# Mutating a minibinder against a GIY-YIG domain protein

## The starting design

The target is a GIY-YIG domain-containing protein from Thermanaerothrix, possibly just one domain of it, and the binder has 66 residues.

Target: MKPNPWPSAQGTYGLILWLPQTSQIRVGRLGEHKFPAGWYAYWGSARGHGGIAARIRHHLGLHPTPHWHLDWLRPHAHPVAVFFDESPGRSECQWVQQALTFPGAQVPVCGFGSQDCGQGCPAHLIYFGSSLNLNALANHLGNPEFMFIDMG

Starting binder: MLVKSKLEQAYAPDGRREKAIVNESFEELLEQGITEVEAIVIKSDGDLAVKRLRYNPETKLWEEID

A model of the two together, with the target as the first chain:
Amino acid sequence: MKPNPWPSAQGTYGLILWLPQTSQIRVGRLGEHKFPAGWYAYWGSARGHGGIAARIRHHLGLHPTPHWHLDWLRPHAHPVAVFFDESPGRSECQWVQQALTFPGAQVPVCGFGSQDCGQGCPAHLIYFGSSLNLNALANHLGNPEFMFIDMG
Amino acid sequence: MLVKSKLEQAYAPDGRREKAIVNESFEELLEQGITEVEAIVIKSDGDLAVKRLRYNPETKLWEEID
Repeated sequence: MKPNPWPSAQGTYGLILWLPQTSQIRVGRLGEHKFPAGWYAYWGSARGHGGIAARIRHHLGLHPTPHWHLDWLRPHAHPVAVFFDESPGRSECQWVQQALTFPGAQVPVCGFGSQDCGQGCPAHLIYFGSSLNLNALANHLGNPEFMFIDMG
Repeated sequence: MLVKSKLEQAYAPDGRREKAIVNESFEELLEQGITEVEAIVIKSDGDLAVKRLRYNPETKLWEEID
């Protein structure tokens, strides 16, 4: 089976996640929050060595000492797909602003992934509800580059 | 427990081929004697649906059973 080839370039991305069961999860200093079952997107940037590919590979693993807010959610959720823009593309906050206008999109946890954000985003994690049409979301976002995740 | 995402091929009731996302590959499941699994199925219209899949030994395909 061919691995999913994410770019090694710098850029930004949106990781689509399925949370199969409503869960009460502690997210570092944000504390405990109820995460309803359903579809999520986490928006981030990759500016280090290995670019988008290295950052996505980090998110796909489990980390005994969580570093990012997403590390606390990851053990409960299936990573499904990645949207991405290579630099100079959309910023994390531009992704969030666009995603929040998608019907039914919500911010489940204020401050999630955005504590270092200089643009004032409410959070970098978006909840879409119990169902998600991926083609509709992609069209809404202007048909960005996109790949399904295959960890096998 | 690590939550994984592995792409497999499944079939809708109308015979359409669909991508399915599972925690263990179909080969791994069959080696364990498991012939039904819950998966995320990418429908032809883009809808992401959670479905039960069953292995059909006559066709050797995994098919939605609701």

The binder's N-terminal loop and the start of its first strand run along target L62, R74, A77 to P79 and D150 to G152, held largely by backbone hydrogen bonds. Binder G46 and L48, in the fourth strand, pair with the backbone of target L134 and L132. Binder I40, I42, L48 and V50 cover a hydrophobic patch that includes target W18, W39 and F148.

All structures and binding effects here are computed predictions, not measurements. Each step mutates the running best, initially this design.

## Step 1: G46Q

The G46Q variant is predicted to lose affinity. Binder G46 shares a backbone hydrogen bond with target L134, whereas with glutamine no reliable pose emerges. A side chain may be hard to accommodate where the backbones meet.

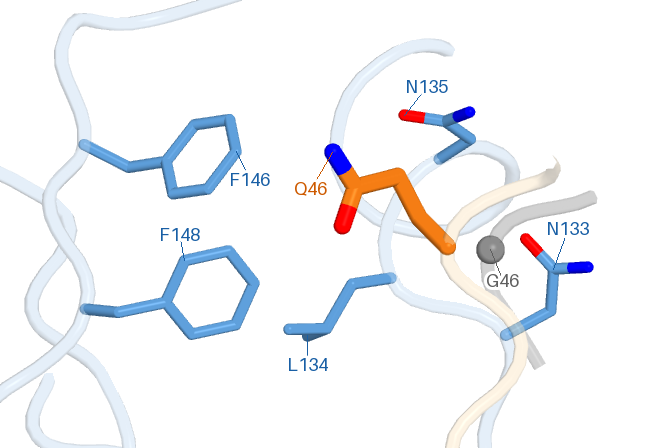
G46Q near target N133, L134 and F148, with the old side chain gray, the new one orange and target residues blue. Throughout, dashed lines are the polar contacts of just the one model drawn; some don't hold up in repeat predictions, and the text doesn't count them.

## Step 2: L2Q and V3M

This pair brings a predicted gain in affinity and is carried forward. In the N-terminal loop, Q2 keeps leucine's contact with target L62, and its amide adds a hydrogen bond to the L60 backbone. M3 retains valine's contacts with target R74, A77 and H78 and also reaches H76. Binder S5 stops packing against target P79. Either mutation could be responsible for the gain.

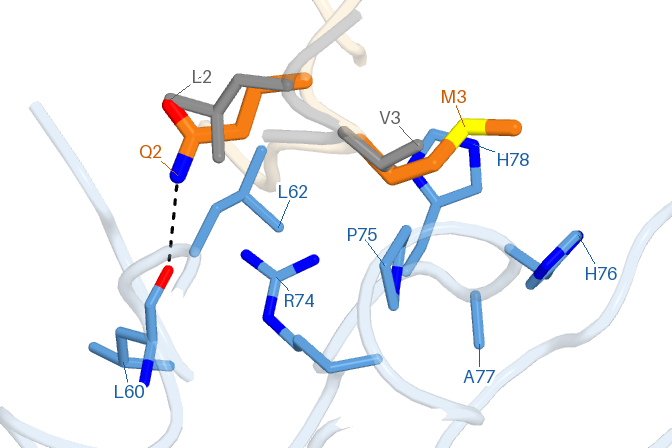
L2Q and V3M beside target L60, L62 and R74 to H78.

## Step 3: K6R

It would seem that K6R leaves predicted affinity about where it was. Both long, positive side chains lie against target G152, so the swap changes little. Lysine stays.

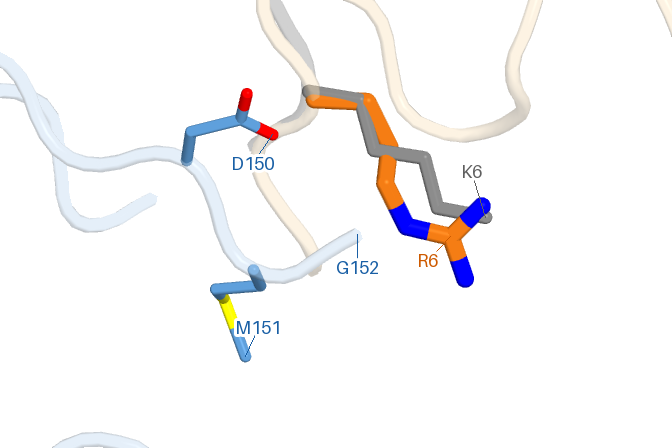
K6R beside target D150, M151 and G152.

## Step 4: K6A and D47K

This variant is predicted to associate far less readily than the running best, and it has no dependable pose. Alanine removes most of the side chain that meets target G152, while D47K reverses a charge that only grazes target L132 and N133. Their effects cannot be separated.

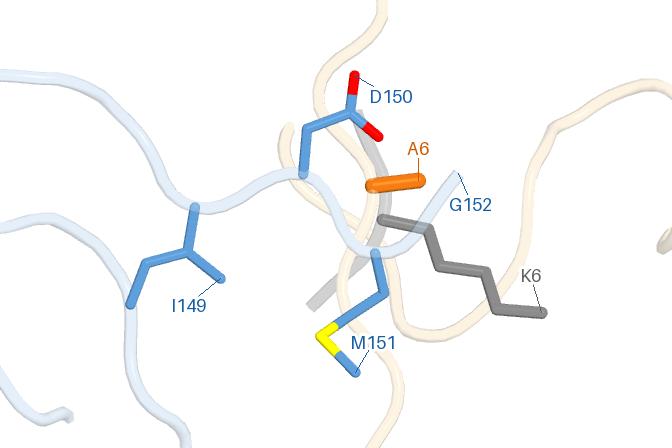
K6A near target I149 to G152.

## Step 5: S5G

Relative to the running best, S5G makes the modelled interaction much weaker, leaving no credible pose. Binder S5 bonds to the target P79 backbone through its hydroxyl and to M151 through its own backbone. Glycine lacks the hydroxyl and adds flexibility, probably loosening a link between two target segments.

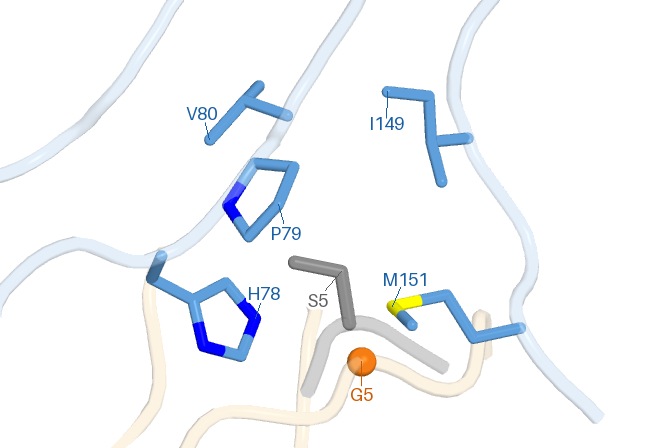
S5G among target H78, P79, V80 and M151.

## Step 6: K6E

The K6E variant loses a great deal of predicted affinity. Lysine rests on target G152, but glutamate yields no trustworthy pose. Since arginine is tolerated, charge is a plausible cause: target D150 and the chain's C-terminus are nearby and could repel an acid.

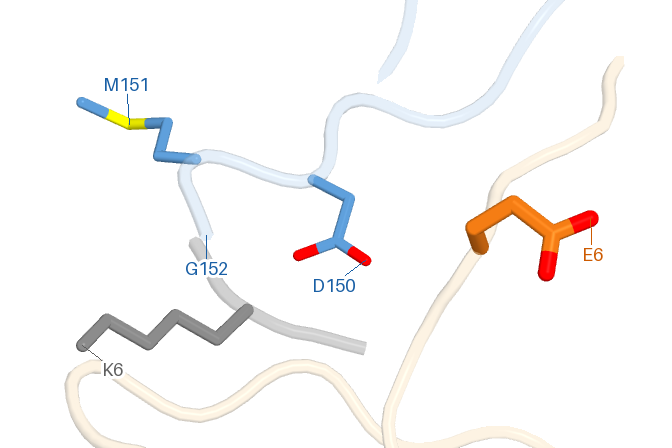
K6E, laid onto the earlier design's pose, near target D150 to G152.

## Step 7: G46S

For G46S, the prediction is a loss of affinity. Serine touches target F148, but the backbone bond to L134 disappears, as do those from binder D45 to target N133 and binder L48 to target L132. New contacts at binder Q2 and M3 do not compensate. Even a small side chain appears to disturb the strand pairing.

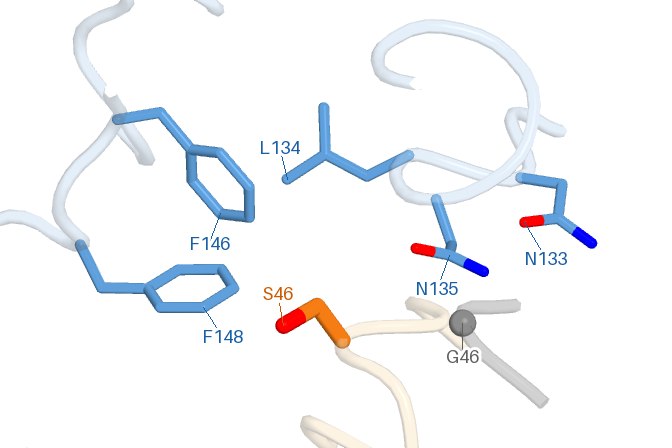
G46S beside target N133, L134, N135 and F148.

## Step 8: L7F and D45N

Together, these mutations appear to leave computed affinity far lower. F7 keeps leucine's contacts with target F148 and D150 and adds I149. In the loop before the fourth strand, N45 keeps the backbone bond to target N133 but loses one to N135. The ring's bulk or the lost charge and bond could be responsible.

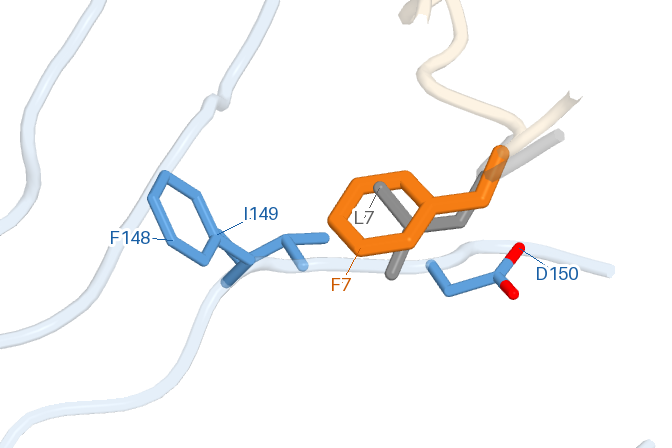
L7F against target F148, I149 and D150.

## Step 9: M3V, S5Y and N23A

The triple variant is expected to associate much less readily, and no convincing pose is found. It shortens the side chain lying along target H76 to H78, puts a bulky ring in place of the serine bonded to target P79, and trims binder N23, which touches target H78. No single mutation can be blamed.

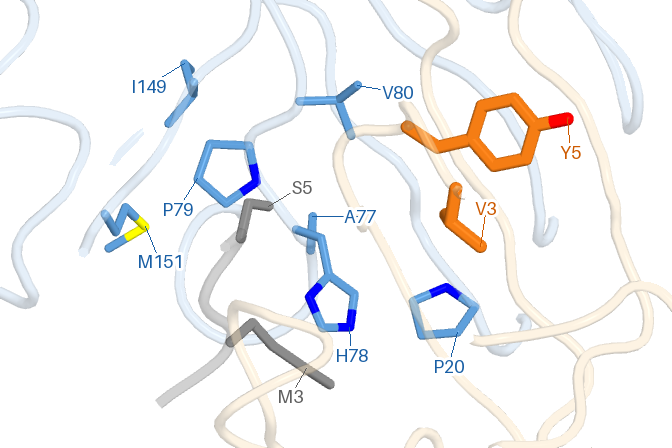
M3V and S5Y, laid onto the earlier design's pose, near target A77 to V80 and M151.

## Step 10: I21V

I21V makes the predicted interaction stronger and joins the running best. In the second strand, isoleucine only brushes target V80 and F148, and the smaller valine has no steady target contact. Binder D47 gains a hydrogen bond to target N133, but the local contacts do not explain the improvement.

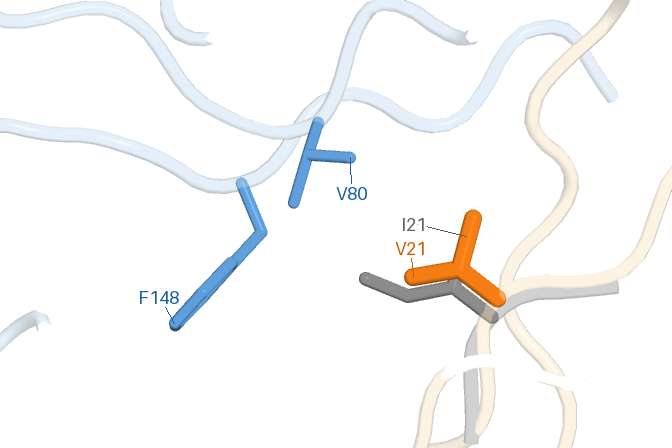
I21V near target V80 and F148.

## Step 11: Q2M

The Q2M variant gains predicted affinity and is kept. Glutamine at this point contacts just target L62, while methionine also lies against G61 and R74. The broader packing may help.

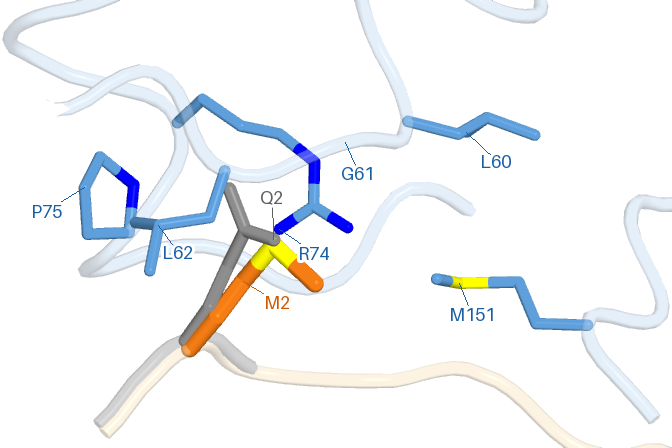
Q2M among target L60 to L62, R74 and P75.

## Step 12: M3V

Restoring valine gives a large predicted loss of affinity. V3 holds on to target R74, A77 and H78, but gives up methionine's packing on H76 and its backbone bond with P75. The short, branched side chain seems to seat the loop less well, which suggests that V3M contributed in step 2.

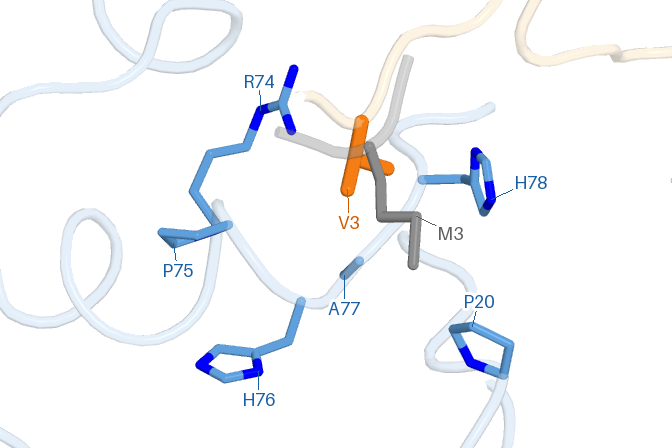
M3V along target R74 to H78.

## Step 13: M2E

M2E appears to leave modelled affinity roughly unchanged. Glutamate touches only target L62, dropping G61 and R74, and binder M3 loses its bond with target P75. Binder S5 also slips off target P79, while binder L7 gains F148. These contacts do not explain the tie, and they caution against reading step 11 as a need for hydrophobicity. Methionine stays.

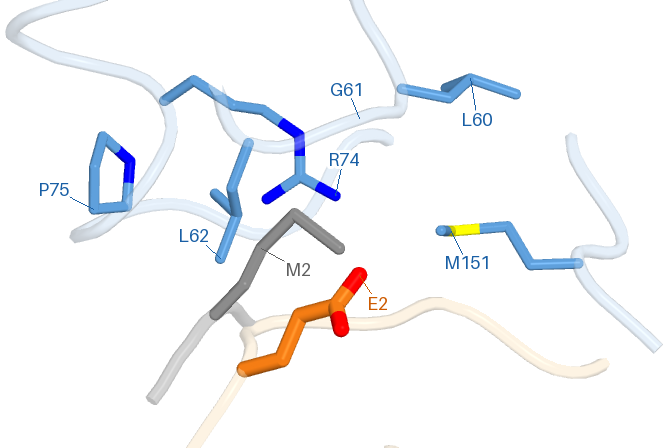
M2E near target G61, L62 and R74.

## Step 14: K6H and L7H

The double histidine variant is computed to associate less readily than the running best. H6 still meets target G152. H7 keeps leucine's contacts with target D150 and adds packing and a hydrogen bond at I149. Losing lysine's charge or leucine's aliphatic surface may outweigh these additions.

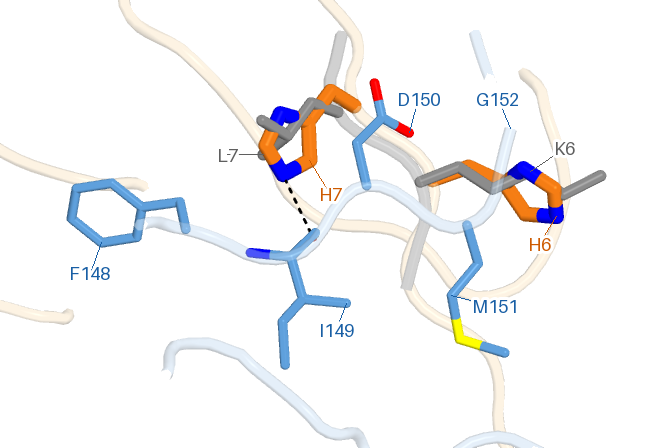
K6H and L7H along target F148 to G152.

## Step 15: D45N and L48V

This pair makes the predicted interaction much weaker. N45 keeps both backbone bonds, to target N133 and N135. V48 retains the backbone pairing with target L132 and the packing on W39 and L134, but no longer packs on L132. Poorer filling of the hydrophobic patch or the lost charge at position 45 could account for the drop.

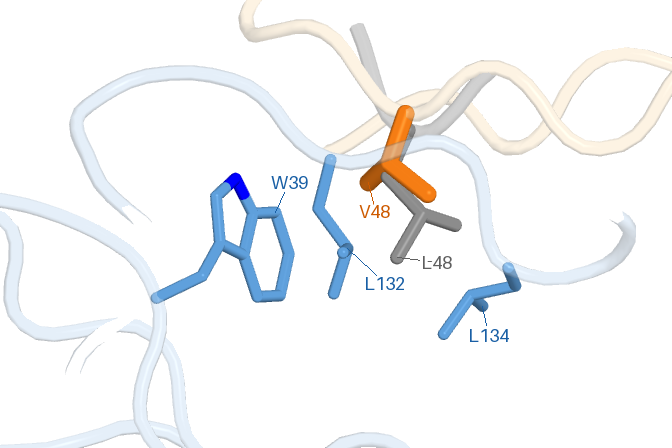
L48V beside target W39, L132 and L134.

## Step 16: M1F, K4Q and D47L

This variant gains predicted affinity and becomes the running best. F1, like methionine, hardly reaches target P75. Q4 keeps the backbone bond to target H78 but loses lysine's packing on M151. L47 skims target S131 as well as L132 and N133. Binder M2 now also packs on target L60 and P75, so the benefit may be indirect, and no one mutation earns the credit.

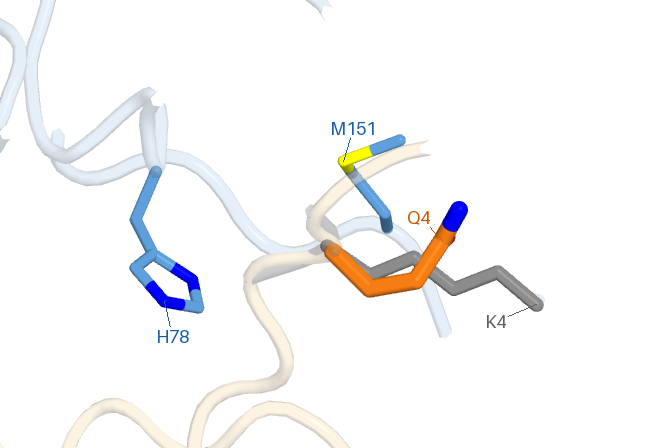
K4Q near target H78 and M151.

## Step 17: M3W and D45N

Here the prediction is a loss of affinity. W3 adds packing on target P20 and a hydrogen bond to the H76 backbone, but loses the backbone bond with P75. Binder M2 lets go of target L60 and P75, and N45 loses the bond to target N135. The large ring may displace the loop, though D45N could equally be the cause.

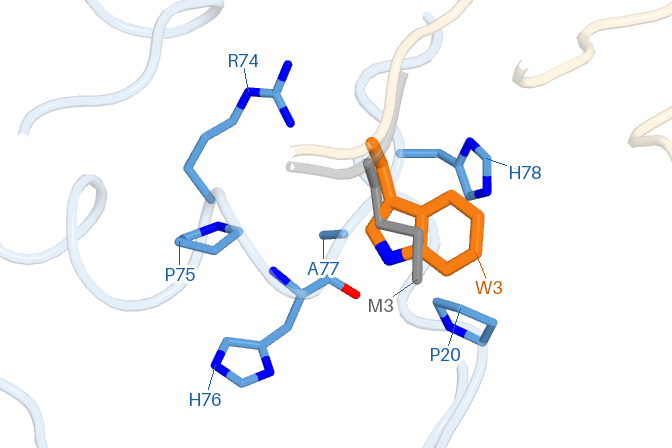
M3W among target P20 and R74 to H78.

## The resulting design

The best design overall comes from step 16 and carries M1F, L2M, V3M, K4Q, I21V and D47L. It is predicted to bind far better than the start, with a confidently modelled interface.

Final binder: FMMQSKLEQAYAPDGRREKAVVNESFEELLEQGITEVEAIVIKSDGLLAVKRLRYNPETKLWEEID

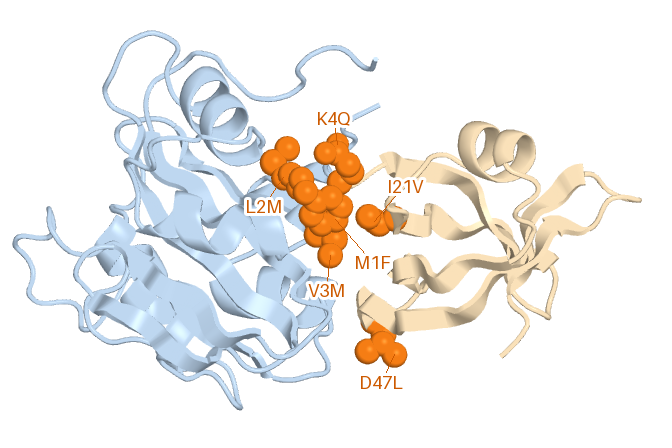
The whole final complex, target pale blue and binder pale orange, with side chains that differ from the start as orange spheres.

## What this target wants

The predictions favor a binder that runs closely along the target's exposed backbone. In the N-terminal segment, they prefer methionine at binder position 3, along target R74 to H78, and serine at 5, bridging target P79 and M151. Position 6 suits a positive lysine or arginine. Position 2 is more permissive, with methionine and glutamate faring about equally.

At the fourth strand, the predictions favor glycine at 46, preserving the pairing with target L132 to L134. Binder I40, I42, L48 and V50 supply aliphatic cover for target W18, W39 and F148, though none is tested alone. Valine is preferred to isoleucine at 21.

The clearest things to avoid are valine at 3, glycine at 5, glutamate at 6 and a side chain at 46. Binder L7, D45 and L48 are prudently kept, since every variant changing them is predicted to bind worse, although always alongside another mutation.